Mutating a minibinder against a DinB family protein

A phenylalanine on a target helix, its ring met by side chains from the binder's second and third helices, marks this site on a DinB family protein from Cytophagales.

Target sequence: MTKQEIIQKLSEGFNIVETTINQSSNDIIFQQKDNKWSAVQNVQHLILSVKPLNLAFTLPNFALLFFGKLNRNPRNYEEMVNKYHQKLAEGGVSTEQFTPKKELLNREDLIGQFRKVNEIFLKKVNDFTEEDLDKYLLPHPLLGKLTIREMLYFTIYHTLHHHKAILFQVGRD

Starting binder, 80 residues: MSSKEVIKELIEAIEEMKKDNKGDPVLAFVLELEKNWVQDKFEEIVSSDSEDSEEEMEELIEEAIAFLALLKKYLKKKKR

All structures and binding changes here are computed predictions, not measurements. Each mutant is built on the best design so far, the incumbent, and compared with it.

Mutant 1. Binder Glu63, on helix 3, grazes target Lys145. Does tryptophan in place of Glu63 cost any binding? Result: Yes, predicted binding falls sharply, and the starting design stays. The mutant cannot be placed reliably on the target. A bulky ring may fit poorly where an acid lay near the lysine.

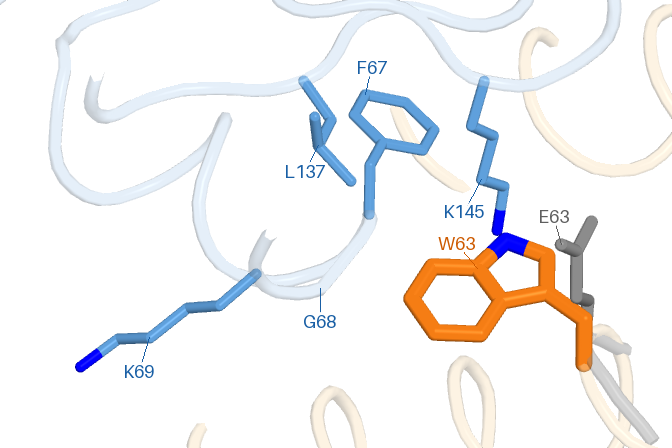
Tryptophan (orange) in place of Glu63 (gray), overlaid on the earlier pose, with target Phe67, Leu137 and Lys145 in blue. These views use one predicted model apiece and draw its polar contacts as dashes; a bond that most other predictions lack is treated as absent in the text.

Mutant 2. Binder Phe67 rests against target Phe66 and Phe67. Is the binder worse with tyrosine in place of Phe67? Result: Yes, it is predicted to bind far worse and is dropped. No dependable pose emerges; perhaps the added hydroxyl is hard to bury among nonpolar rings.

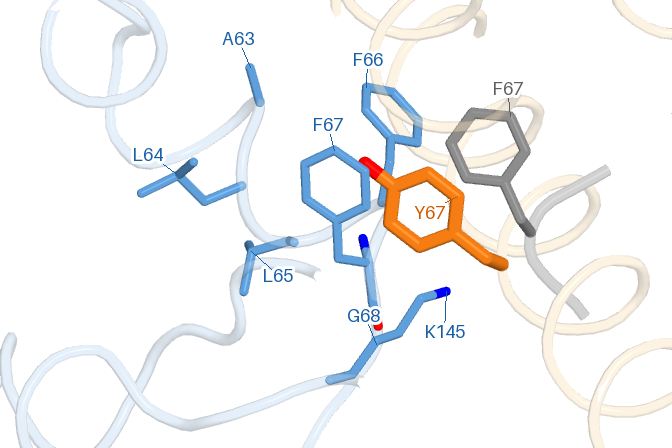
Tyrosine in place of binder Phe67, overlaid on the earlier pose, with target Phe66 and Phe67.

Mutant 3. Binder Glu34 forms a salt bridge with target Lys145, and binder loop residue Ser48 hydrogen-bonds to the backbone of target Glu90. Do isoleucine in place of Glu34 and tyrosine in place of Ser48 destabilize the association? Result: Yes, the modelled association is far less stable, and neither is kept. The binder's placement becomes uncertain. Losing either polar contact could matter, but the mutations cannot be judged separately.

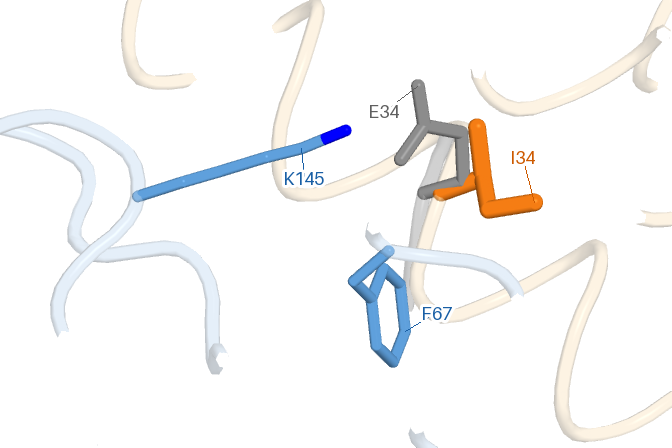
Isoleucine in place of Glu34, overlaid on the earlier pose, with target Phe67 and Lys145.

Mutant 4. Binder Phe29, on helix 2, lies against target Leu55, Ala56 and Leu59. Is leucine in place of Phe29 a gain, a loss or neutral? Result: A predicted gain, making this the incumbent. Leu29 keeps both leucine contacts and gives up Ala56. A smaller hydrophobic side chain may settle more easily here, though the contacts alone do not explain the gain.

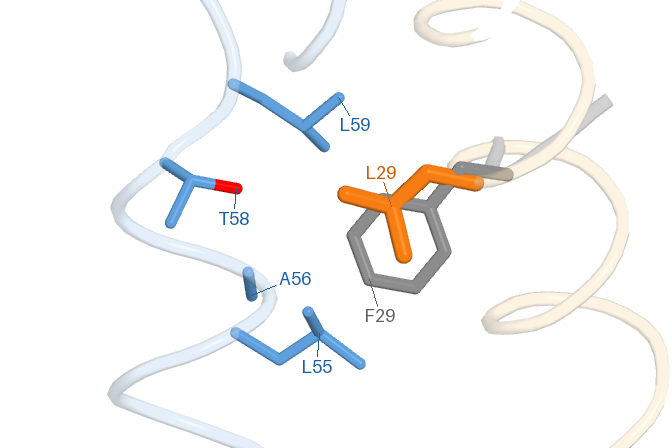
Leucine in place of Phe29, with target Leu55, Ala56 and Leu59.

Mutant 5. Binder Val26 touches target Pro60, while binder Ser47 only brushes target Val93. Do serine in place of Val26 and glutamate in place of Ser47 cost any binding? Result: Yes, predicted binding drops, and the incumbent stands. Ser26 still meets Pro60, and Glu47 leans on Val93. Both set polar groups against nonpolar ones, so either could be responsible.

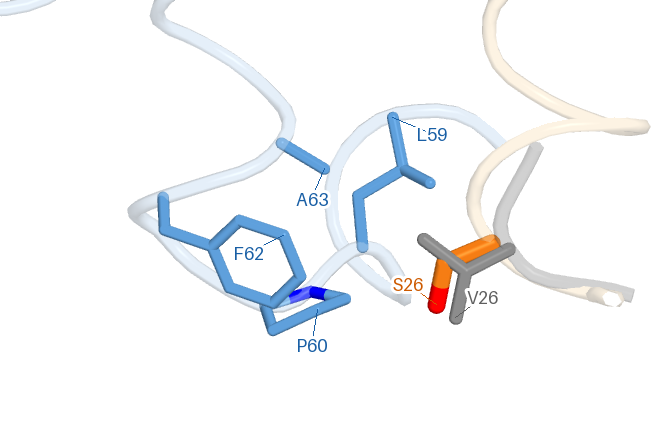
Serine in place of Val26, with target Leu59 and Pro60.

Mutant 6. Binder Glu34, on helix 2, pairs with target Lys145. Is the binder worse with serine in place of Glu34? Result: Yes, it is expected to bind far worse, so glutamate stays. No reliable complex is found. Serine lacks both glutamate's charge and its reach, and either may matter.

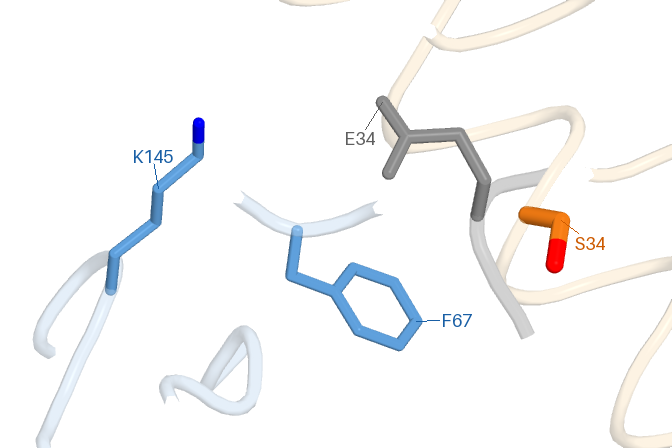
Serine in place of Glu34, with target Phe67 and Lys145.

Mutant 7. Binder Leu33 sits against target Ala56 and Phe67. Does glycine in place of Leu33 make the association less stable? Result: Yes, computed stability falls greatly, and leucine is retained. Gly33 merely skims target Pro139, and binder Trp37 loses its packing against target His140. Glycine probably leaves a hydrophobic gap and may loosen helix 2.

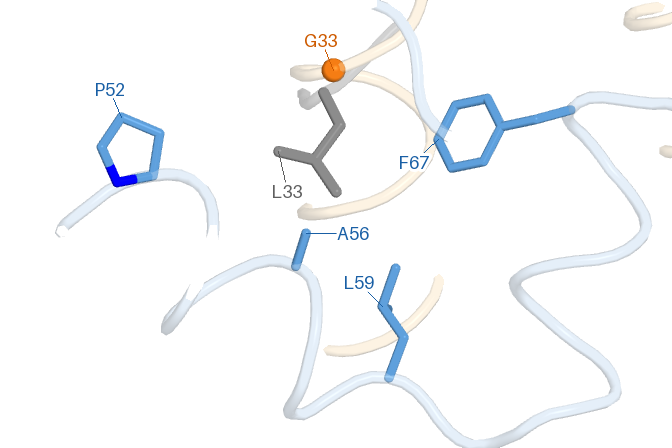
Glycine in place of Leu33, with target Ala56, Leu59 and Phe67.

Mutant 8. Binder Phe67 nestles against target Phe66 and Phe67. Is valine in place of Phe67 a gain, a loss or neutral? Result: A large predicted loss; the incumbent remains. Val67 hardly reaches either ring. Binder Lys41 gains a hydrogen bond to the backbone of target Pro141, but binder Val30 and Glu34 lose their links to target Ala63 and Lys145, respectively. Valine seems too short for this aromatic patch.

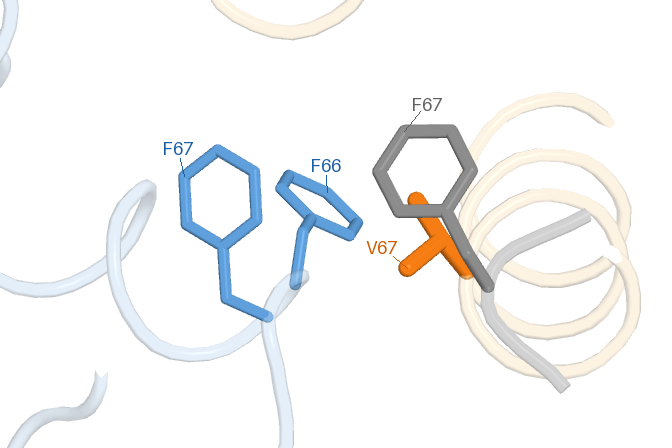
Valine in place of binder Phe67, with target Phe66 and Phe67.

Mutant 9. Binder Lys41 hydrogen-bonds to the backbone of target Leu142, near the like charge of target Lys87. Does tryptophan in place of Lys41 cost anything? Result: No, predicted binding roughly holds, though the mutation is not adopted. Trp41 contacts target Pro141 and Gly144, binder Trp37 adds target Phe67 and Leu138, and binder Asp40 adds target Gln97. This packing may offset the losses: the hydrogen bond, binder Glu34's salt bridge, and the contacts of binder Val30 with target Ala63 and binder Leu33 with target Phe67.

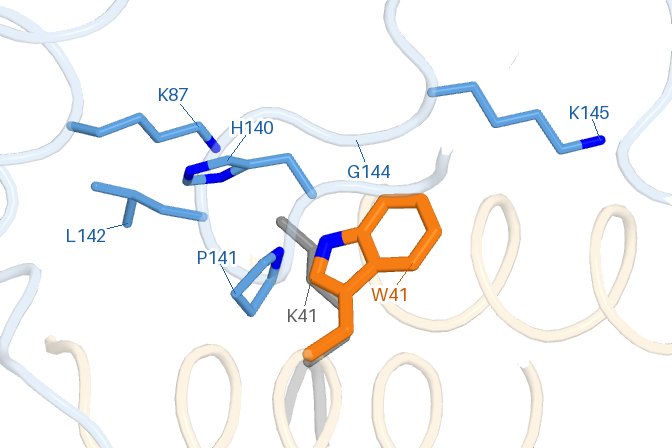
Tryptophan in place of Lys41, with target Lys87, Pro141 and Gly144.

Mutant 10. Binder Val30 fits among target Leu59, Ala63 and Phe66, and binder Asp40 meets target Thr95 and Pro141. Is the binder worse with phenylalanine in place of Val30 and asparagine in place of Asp40? Result: Yes, predicted binding is far worse, and both are discarded. There is no trustworthy pose. The ring may overcrowd valine's space, although removing the charge could also contribute.

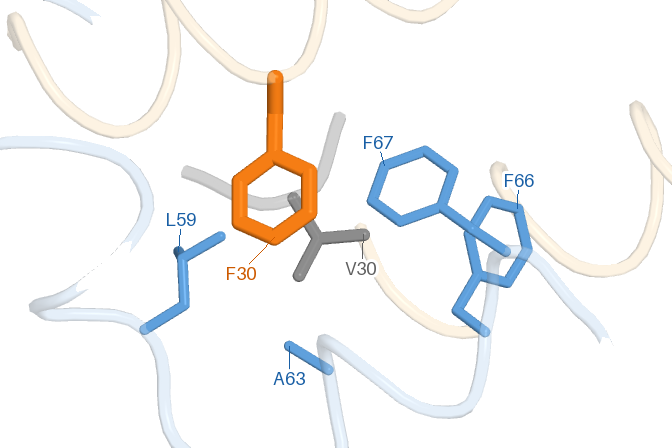
Phenylalanine in place of Val30, with target Leu59, Ala63 and Phe66.

Mutant 11. Binder Lys41 reaches the backbone of target Leu142. Does arginine in place of Lys41 destabilize the association? Result: No, the modelled association becomes more stable, and this mutant takes over as incumbent. Arg41 keeps the hydrogen bond and adds packing against target Pro141, although target Lys87 remains close. Its long side chain and flat guanidinium group plausibly allow bonding and packing together.

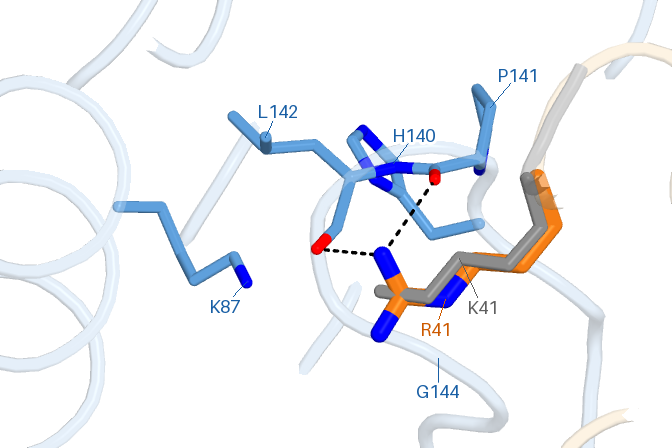
Arginine in place of Lys41, with target Lys87, Pro141 and Leu142.

Mutant 12. Binder Arg41 engages target Pro141 and Leu142, while binder Ser48 now just grazes target Glu90. Are phenylalanine in place of Arg41 and lysine in place of Ser48 together a gain, a loss or neutral? Result: A predicted loss, so neither is kept. Phe41 lies against Pro141 and Leu142, Lys48 touches target Gly91, and binder Glu63 gains a salt bridge to target Lys145. However, arginine's hydrogen bond disappears, as does one between the backbones of binder Asp49 and target Glu90. Those losses may outweigh the additions.

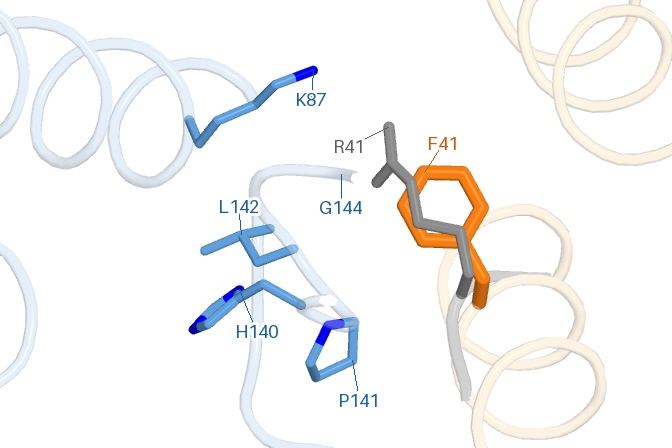
Phenylalanine in place of Arg41, with target Pro141 and Leu142.

Mutant 13. Binder Tyr74, on helix 3, contacts target Phe62 and Phe66. Does methionine in place of Tyr74 cost any binding? Result: Yes, the predicted cost is large, and tyrosine stays. Met74 reaches only Phe66. Binder Val30 leaves target Ala63, and binder Arg41 and Asp49 lose their hydrogen bonds to the target backbone. The broad ring may help seat the whole binder.

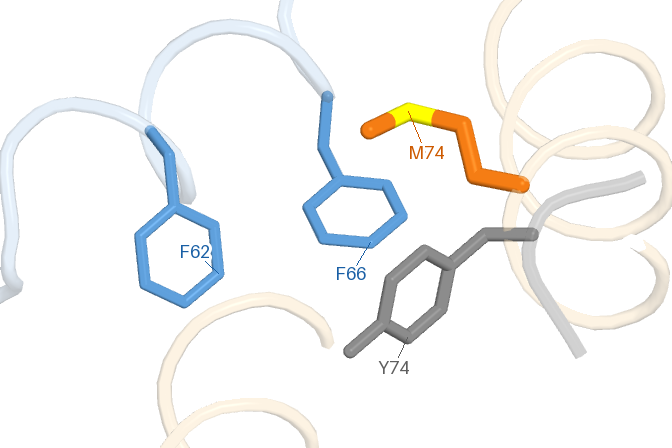
Methionine in place of Tyr74, with target Phe62 and Phe66.

Mutant 14. Binder Trp37 lies against target Pro139, His140 and Lys145 and hydrogen-bonds to the His140 backbone; binder Leu70 touches target Phe66. Is the binder worse with methionine in place of Trp37 and arginine in place of Leu70? Result: No, it is predicted to bind better and becomes the incumbent. Met37 retains Pro139 and Lys145. Arg70, despite nearing the positive Lys145, contacts target Phe66 and Gly68 and hydrogen-bonds to the backbones of target Phe66 and Phe67. Binder Glu44 gains a salt bridge to target Lys87, and binder Arg41 adds packing against target Leu142. Binder Val30 trades target Ala63 for Phe67, while binder Tyr74 leaves target Phe62. The new polar bonds may explain the gain, but neither mutation can be credited alone.

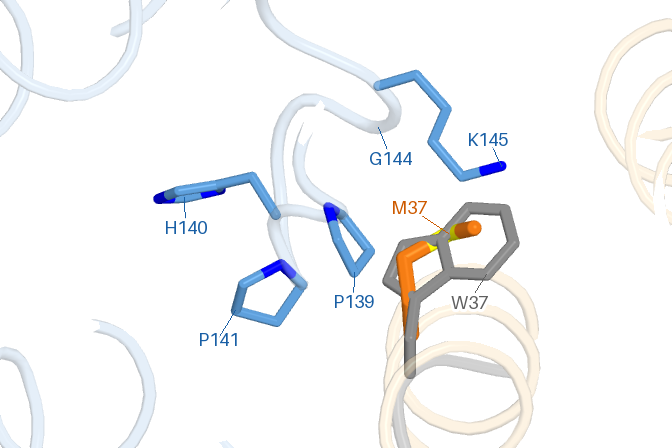
Methionine in place of Trp37, with target Pro139, His140 and Lys145.

Mutant 15. Binder Glu34 pairs with target Lys145, and binder Arg41 lies along target Pro141 and Leu142. Do glutamine in place of Glu34 and glutamine in place of Arg41 make the association less stable? Result: Yes, predicted stability declines, and the incumbent holds. Gln34 hydrogen-bonds to Lys145 without pairing charges, and Gln41 keeps the bond to the Leu142 backbone without arginine's packing. Binder Met37 adds target Gly144, while binder Ser50 leaves target Glu90. Each amide probably replaces only part of what the charged residue supplied, and either could account for the decline.

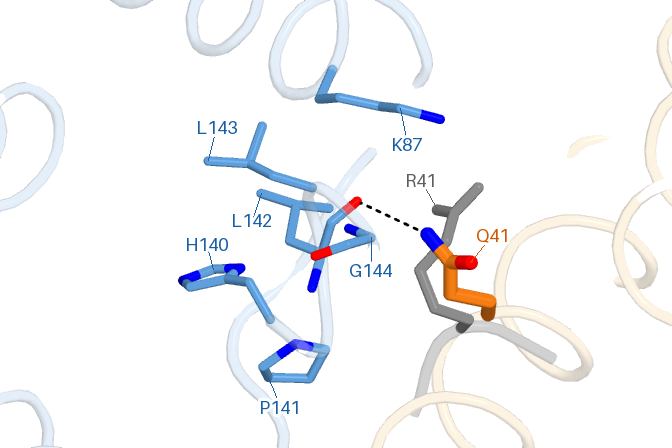
Glutamine in place of Arg41, with target Lys87, Pro141 and Leu142.

Mutant 16. Binder Leu71 rests on target Phe66. Is methionine in place of Leu71 a gain, a loss or neutral? Result: About neutral for predicted binding, so leucine stays. Met71 makes the same contact, suggesting that either nonpolar side chain serves.

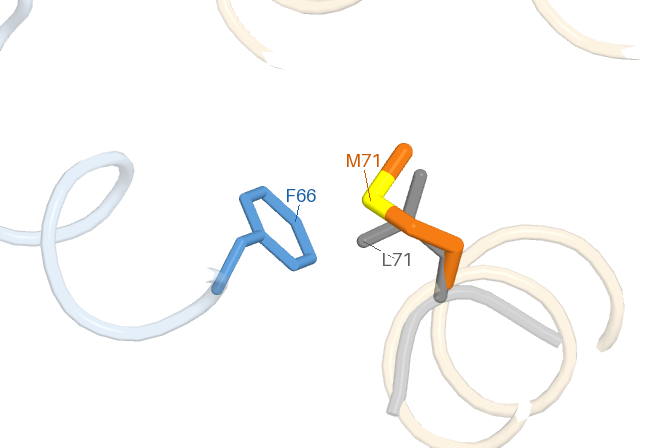
Methionine in place of Leu71, with target Phe66.

The best design overall is mutant 14, which differs from the start by carrying Leu29, Met37, Arg41 and Arg70. Its interface is modelled with confidence, and it is predicted to bind far better than the starting binder.

Final sequence: MSSKEVIKELIEAIEEMKKDNKGDPVLALVLELEKNMVQDRFEEIVSSDSEDSEEEMEELIEEAIAFLARLKKYLKKKKR

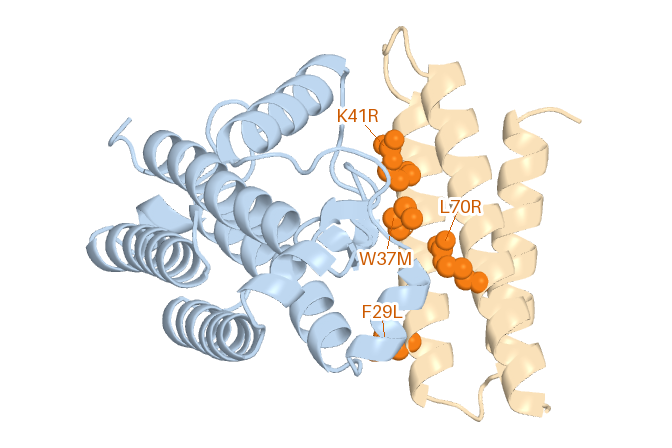
The final complex, with the target pale blue, the binder pale orange and side chains that differ from the start as orange spheres.

The predictions favor a closely fitted nonpolar face over target Leu55, Leu59, Phe66 and Phe67. The binder supplies it with leucines at 29 and 33, valines at 26 and 30, phenylalanine at 67, tyrosine at 74, and leucine or methionine at 71. Around that face, they favor binder Glu34 opposite target Lys145, and binder Arg41 combining packing with a backbone hydrogen bond at target Pro141 and Leu142. Binder Met37 and Arg70 are favored as a pair.

On the binder, the predictions argue against shrinking Leu33, Glu34 or Phe67, adding a hydroxyl to Phe67, removing the ring of Tyr74, or putting tryptophan at 63. Serine at 26, phenylalanine at 30, and phenylalanine or glutamine at 41 also look unfavorable, though less certainly, since each comes with another mutation.